# Mutating a minibinder against an Enterobacterales immunity protein

A proline sits in a greasy loop of an immunity protein from Enterobacterales, offering its rigid ring as a surface to pack against. Nearby lie several strands and a loop that mixes aromatic and acidic side chains. This was the site for an 81-residue helical minibinder.

Target sequence: MADITKLIKYLGRTAETLVEDGEISKGIFKFHFEGDESFNCEPEKGITLVLDSKSRQLNSVQITLIDIHGDHEEYNGSLPYPFLPLMDKATIRAEYGEPTESKDMIKAPVIGVIGGYDAYINRIKSYPNVEVIFIYDAYYRVRAITFNTI

Starting binder sequence: SREALTEEEEKALERFLTAYLKDPENPDGIAKKFSIEELKNLIQGFIFLADNNKKADYRKYRETQYLLRYSEKALKEKEAQ

The predicted pose of the binder on its target:
């Protein structure tokens, strides 16, 4: 089982450091096309790590909470403090205030919901120097949480 | 960045993605059936979707980039004829 709180502390560290420290397995990384600006791994269902292709640094830890695409890729383990499995936009904004950046969701043909998020840059006490993004579904529930380097 | 798809982009995306859901192993074959004009609208539609998913949904962003590349390939081939 991945320790997500520990993985978030690895933001900015390299793929090699993550493997050396035993946080992920060597050879788990995926590349799809030459010239891609990022690569990724999924150490556990519903957890995505995104790394910069050039620096090889971990720049994002992403947690999928609600599967809106039918992939069945929901994370069902423990969430990093202080987050809860069922959160919504109203609760997030009441707790953390106006977001640093927000985008309205877009509905696209066939695909459904795109975007729709509130981002908090260095505003969440437990995650200093981290951009935390709450991504919403069509009902304004938090469907994913993303932890990014700034 | 723009805030909405155009009607022609929506139309192209709907046609492509409806076919793709039925035949997900064949994006190349689907893209080849589109005209040059339809492919230009499709490409702009996929760019828009990728741009809006980059921060919000990495898996969907990667899938969109994948389909975009097949659309671009098809356009290049048709313009070379």
């Amino acid at each position: 089982m991945a320790d997500i709180t520990k993985l978030i502390k690895y933001l900015g560290r390299t793929a090699e450091t993550l493997v050396e420290d035993g946080e992920i397995s060597k050879g788990i990384f995926k590349f799809h096309f030459e010239g891609d600006e990022s690569f990724n791994c999924e150490p556990e269902k519903g957890i995505t790590l995104v790394l910069d292709s050039k620096s090889r640094q971990l720049n994002s830890v992403q947690i999928t909470l609600i599967d809106i695409h039918g992939d069945h890729e929901e994370y069902n383990g423990s969430l990093p403090y202080p987050f809860l499995p069922l959160m919504d936009k109203a609760t997030i904004r009441a707790e953390y205030g106006e977001p640093t950046e927000s985008k309205d969701m877009i509905k696209a043909p066939v695909i459904g919901v795109i975007g729709g998020y509130d981002a908090y840059i260095n505003r969440i006490k437990s995650y200093p120097n981290v951009e935390v993004i709450f991504i919403y579904d069509a009902y304004y529930r938090v469907r994913a949480i993303t932890f990014n380097t700034i | 960045s723009r805030e909405a798809l155009t009607e022609e982009e929506e139309k192209a995306l709907e046609r492509f993605l409806t076919a793709y859901l039925k035949d997900p192993e064949n994006p190349d074959g689907i893209a080849k059936k589109f005209s040059i004009e339809e492919l230009k609208n499709l490409i702009q539609g996929f760019i828009f979707l990728a741009d809006n998913n980059k921060k919000a949904d990495y898996r969907k962003y990667r899938e969109t980039q994948y389909l975009l590349r097949y659309s671009e390939k098809a356009l290049k081939e048709k313009e070379a004829q």

In the starting design, the binder's helix 1 lay against that proline, Pro109, and its neighbours Val110 and Ile111. Helix 3 reached the target's Ile106, Ile114 and strands, while helix 4 ran past its Phe33 and Asp36. All structures and outcomes here were computed, and none was confirmed by experiment.

## N53L/Y70K

The first mutant carried N53L/Y70K, and its predicted binding was far stronger than the starting design's. On binder helix 3, Asn53 had only grazed the target's Ile114 and Gly115, whereas leucine settled against Ile114, a natural hydrophobic pairing. On helix 4, Tyr70 had no lasting partner, but lysine formed a salt bridge with the target's Glu34.

Either mutation could explain the gain, and contacts shifted elsewhere too, so neither can take sole credit. Both were carried forward.

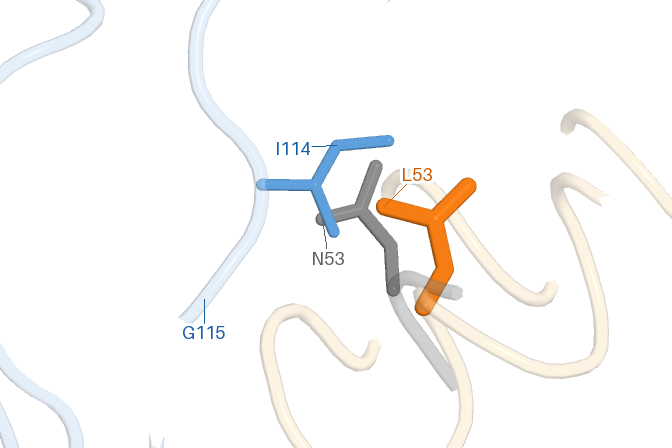
N53L beside target Ile114 and Gly115, with the old side chain gray, the new one orange and target residues blue. Here and below, any dashes link polar atoms that lie close in one sampled model; the text follows the consensus of the predictions, so the two can differ.

## Y58F/R62N

With Y58F/R62N on helix 4, predicted binding stayed level with the best design so far. Binder position 58 lost its hydrogen bond to the target's Ser38, but the ring stayed on Val50 and also met Asn40, Thr48 and His72. Replacing binder Arg62 removed a salt bridge to target Asp36 and packing against His32 and Phe33, although asparagine still touched Asp36 and hydrogen-bonded to Ser38. Gains may have offset losses, or neither mattered much. The pair was not kept.

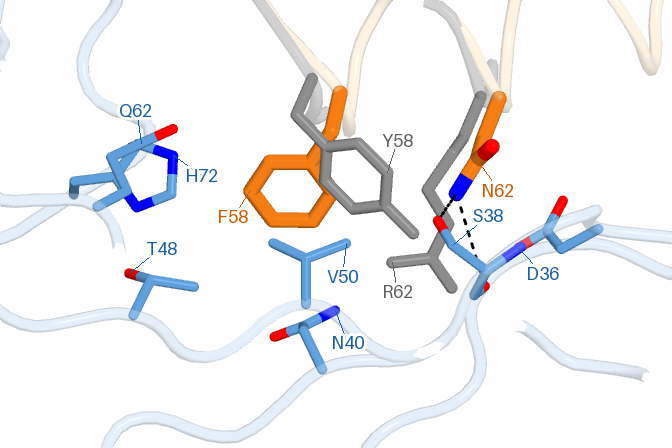
Y58F/R62N with target residues including Asp36, Ser38, Asn40 and Val50.

## K60N

K60N, also on helix 4, weakened predicted binding. The binder's lysine had lain against target His69 and Ile111 while forming a salt bridge with Asp71. The shorter, neutral asparagine touched and hydrogen-bonded to His69 but reached neither of the others. Losing the charge pair was a likely cause, one that new contacts from binder Ala56 and Asp57 apparently could not offset. Lys60 stayed.

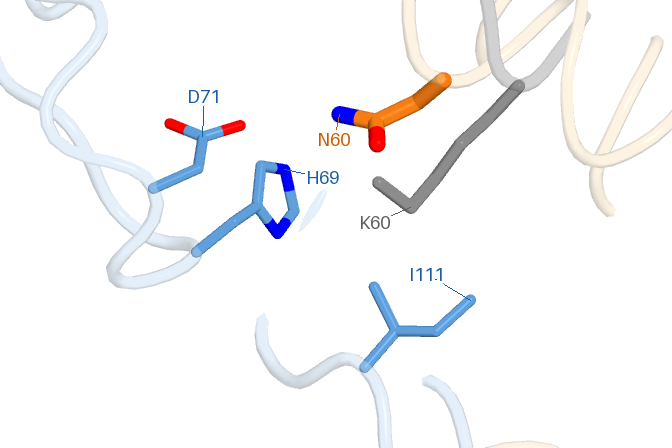
K60N near target His69, Asp71 and Ile111.

## Y58F

On its own, Y58F left predicted binding about the same. Without its hydroxyl, the binder's ring lost the hydrogen bond to target Ser38 and the contact with target Gln62, while remaining against Val50. That hydrogen bond therefore seemed to contribute little, and the mutation was set aside.

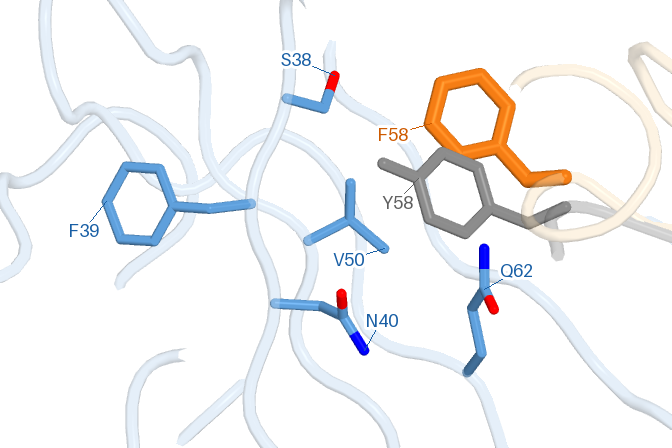
Y58F among target Ser38, Phe39, Asn40, Val50 and Gln62.

## E14N

The helix 1 mutation E14N made no appreciable difference to predicted binding. Binder Glu14 had only brushed the target's Pro109 and Val110, and asparagine rested more fully on the proline. Elsewhere, binder Arg62 slipped off target Phe33. A negative charge appeared unnecessary at position 14, but with nothing gained, glutamate remained.

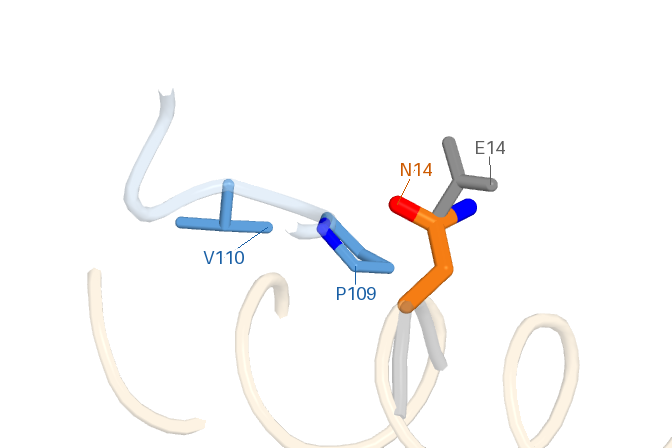
E14N next to target Pro109 and Val110.

## S1E/E10A

Predicted binding was essentially unchanged by S1E/E10A. The binder's first residue had no steady hold on the target as either serine or glutamate. On helix 1, trimming Glu10 to alanine reduced its packing against target Pro109 to a faint touch, which suggests that this contact was dispensable. Neither mutation was carried forward.

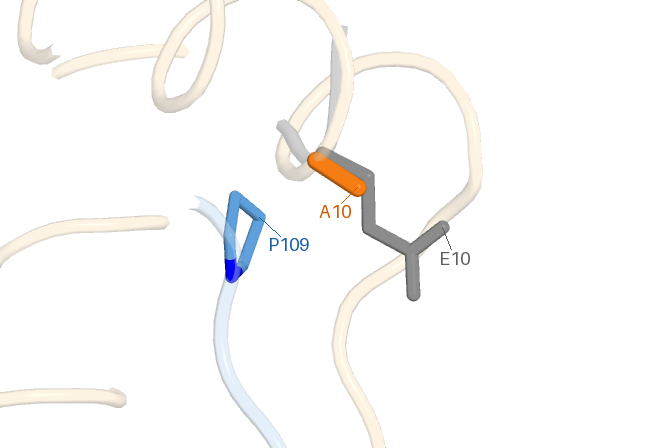
E10A beside target Pro109.

## L13V

L13V, on helix 1, strengthened predicted binding. The binder's leucine had packed against the target's Pro109, and valine did the same, so the contacts do not explain the improvement. Perhaps the smaller hydrophobic side chain let the helix sit more comfortably against the ring. The mutation joined N53L/Y70K in the best design so far.

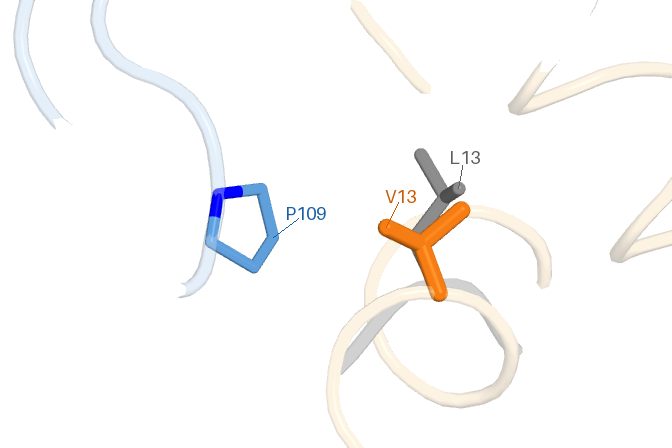
L13V alongside target Pro109.

## Y66E

The Y66E mutant had weaker predicted binding than the design now carrying Val13. Both tyrosine and glutamate at this helix 4 position touched the target's Phe33, but an aromatic ring generally suits such a partner better than a carboxylate does. The new negative charge may also have been unwelcome near target Glu34 and Asp36. In addition, binder Glu63 left Phe33, and binder Arg69 traded a hydrogen bond to Glu34's backbone for contact with that ring. Tyr66 was retained.

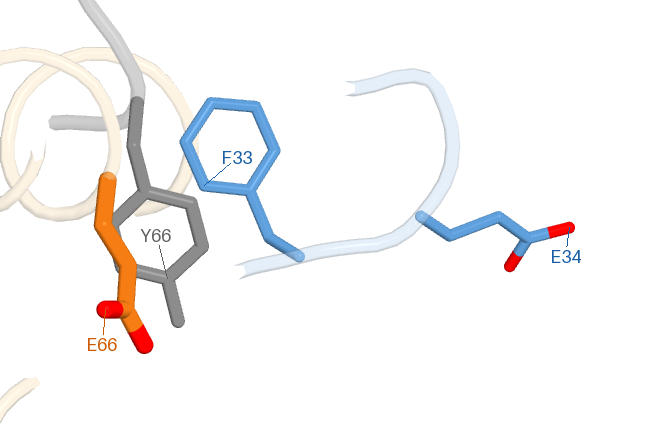
Y66E with target Phe33 and Glu34.

## R62M

After R62M, predicted binding held roughly steady. The binder's arginine had packed against target His32, Phe33 and Asp36, with a salt bridge to Asp36 and a hydrogen bond to Ser38. Methionine merely lay against Asp36 and Glu37. As in the earlier mutant with asparagine here, a well-connected arginine proved replaceable, possibly because polar contacts only just repay the cost of shedding water. Methionine was not adopted.

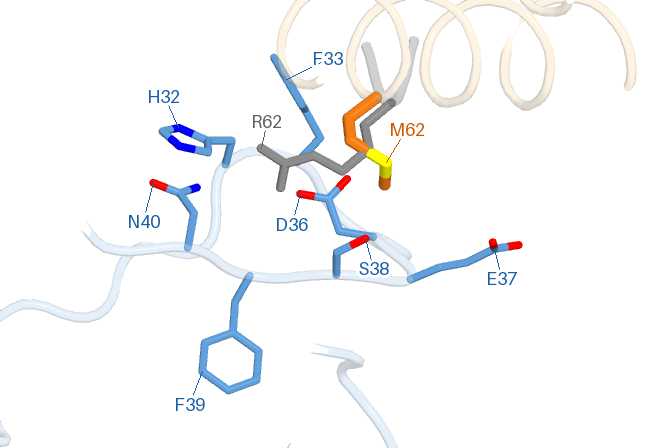
R62M with target residues including His32, Phe33, Asp36, Glu37 and Ser38.

## K60R

K60R gave about the same predicted binding as the best design so far. The binder's new arginine preserved the salt bridge to target Asp71 and the packing against His69, though it no longer touched Ile111. Since asparagine had lost both Ile111 and Asp71 and fared worse, positive charge looked like the useful feature at this position. The design kept its lysine.

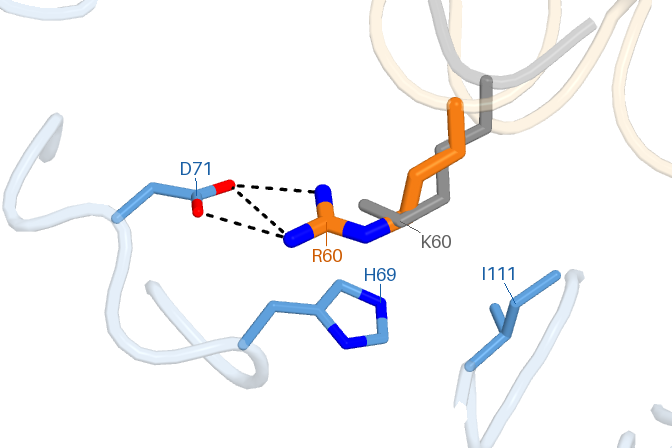
K60R near target His69, Asp71 and Ile111.

## Y58S/K73E

Combining Y58S/K73E on helix 4 hardly moved predicted binding. Binder Tyr58 had rested on the target's Val50, while the small serine only skimmed Val50 and Gln62. Binder position 73 made no lasting contact with either charge. Together with the phenylalanine mutants, this suggested that even the ring at position 58 was optional, although serine was never tested alone. Both mutations were dropped.

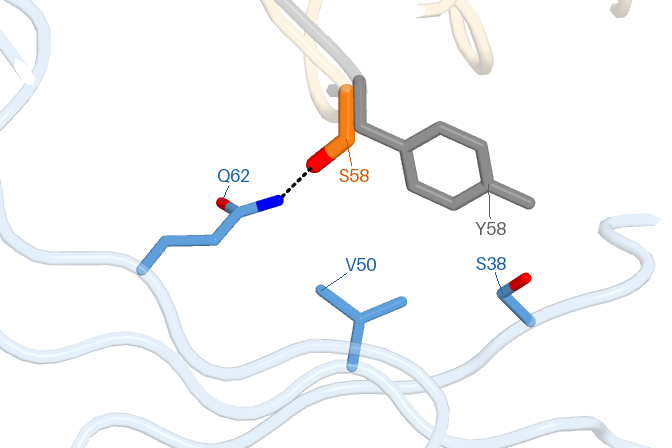
Y58S with target Ser38, Val50 and Gln62.

## Q65Y

Q65Y produced no clear change in predicted binding. Neither glutamine nor tyrosine at this helix 4 position engaged the target steadily, so the added aromatic surface presumably had nothing to bury itself against. Binder Tyr58 picked up contacts with target Ser38, to no evident benefit, and Gln65 stayed.

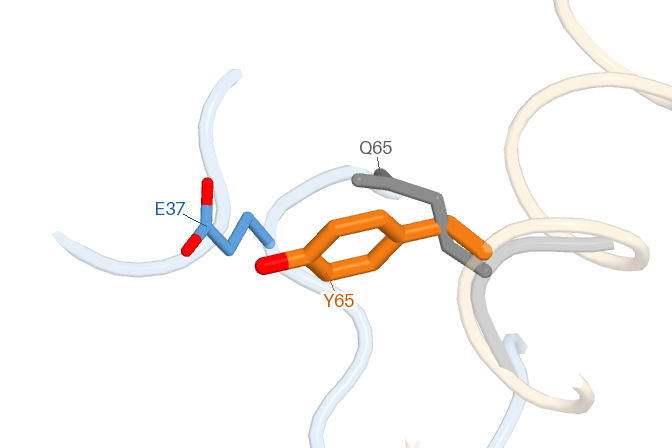
Q65Y shown with target Glu37.

## L5H

Predicted binding became weaker with L5H, in the loop leading into the binder's helix 1. Leucine had packed against the target's Pro109, but the more polar histidine found no stable contact. Although it lay outside the helix, Leu5 probably formed part of the hydrophobic cover over the proline, and it was left in place.

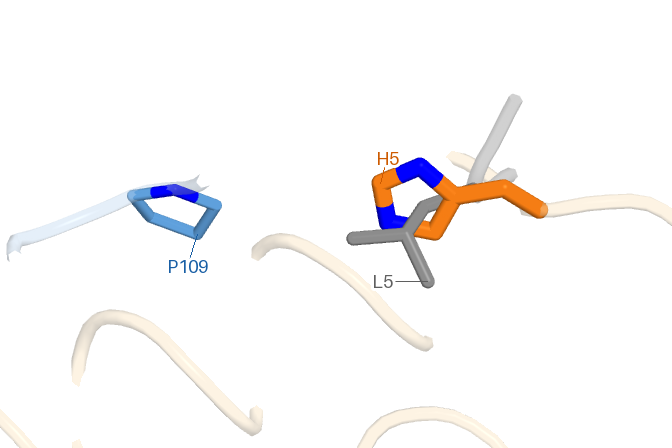
L5H shown with target Pro109.

## F48V

On helix 3, F48V led to weaker predicted binding. The binder's phenylalanine had reached the target's Ile106, whereas the much shorter valine made no steady contact. Other links went too: binder Leu5 with target Pro109, binder Asp51 with target Lys103, and binder Lys60 with target Ile111. New contacts appeared elsewhere, hinting that the large ring had helped determine how the whole binder sat. Phe48 was kept.

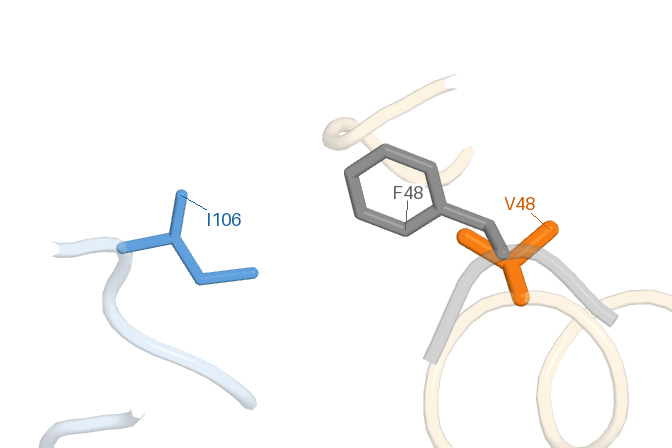
F48V shown with target Ile106.

## T18W

The T18W mutant roughly matched the best design so far in predicted binding. On binder helix 1, threonine had scarcely reached the target's Val110, and tryptophan packed against it. Binder Leu17 and Leu21 already touched that valine, which may be why extra hydrophobic bulk added little. The mutation was not taken up.

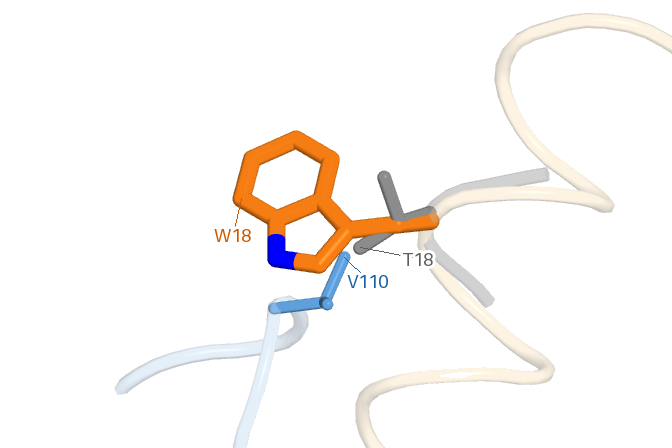
T18W beside target Val110.

## E14V

E14V made predicted binding weaker. Glutamate and valine at this helix 1 position both touched the target's Pro109, but in the mutant the neighbouring binder Val13 lost its contact with the proline, and binder Glu63 left target Phe33. Asparagine had been tolerated here, albeit before L13V, so lost charge was an unlikely explanation. A second β-branched residue directly beside Val13 may instead have disturbed the helix or its fit. Glu14 was retained.

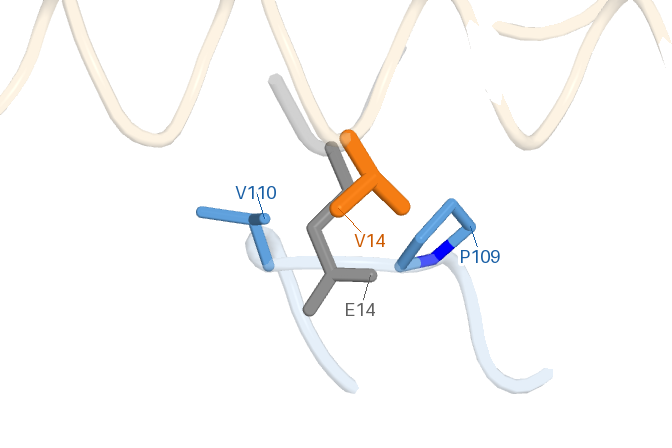
E14V next to target Pro109 and Val110.

## The final design: L13V/N53L/Y70K

The best design overall carried L13V/N53L/Y70K. Its predicted binding was far stronger than the starting design's, and its interface was modelled with confidence.

Final binder sequence: SREALTEEEEKAVERFLTAYLKDPENPDGIAKKFSIEELKNLIQGFIFLADNLKKADYRKYRETQYLLRKSEKALKEKEAQ

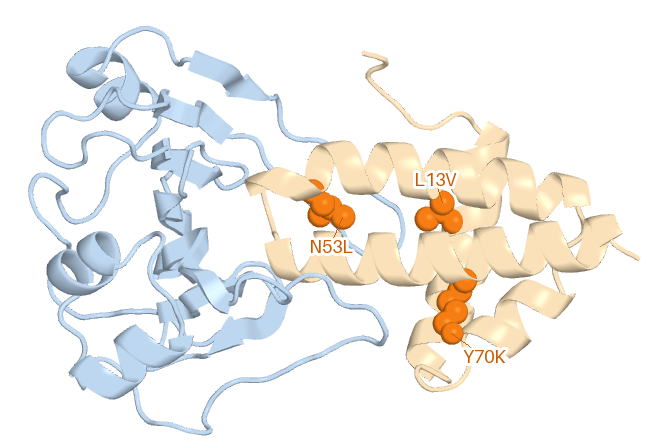
The whole final complex, with the target pale blue, the binder pale orange and the L13V/N53L/Y70K side chains as orange spheres.

## What this target wants from a binder

The predictions favored hydrophobic cover for the target loop running from Ile106 to Ile114. That meant binder Leu5 and a compact Val13 on the proline, the large Phe48 ring on target Ile106, and possibly Leu53 on target Ile114. Binder Leu17 and Leu21 also lined this loop, and binder Lys55 paired with Glu101 and Glu131 on the target's strands, though these three positions were never varied.

Along helix 4, the predictions favored an aromatic residue at position 66 against target Phe33, and lysine or arginine at position 60 facing target Asp71. Binder Lys70, opposite target Glu34, fitted the same pattern of complementary charge, but its effect was never separated from that of Leu53.

Binder positions 10, 18, 58, 62 and 65 tolerated the substitutions tried, even when contacts came or went. The changes to avoid, by these predictions, were making position 5 polar, shrinking position 48, removing the positive charge at 60, putting an acid at 66 and placing valine at 14 beside Val13.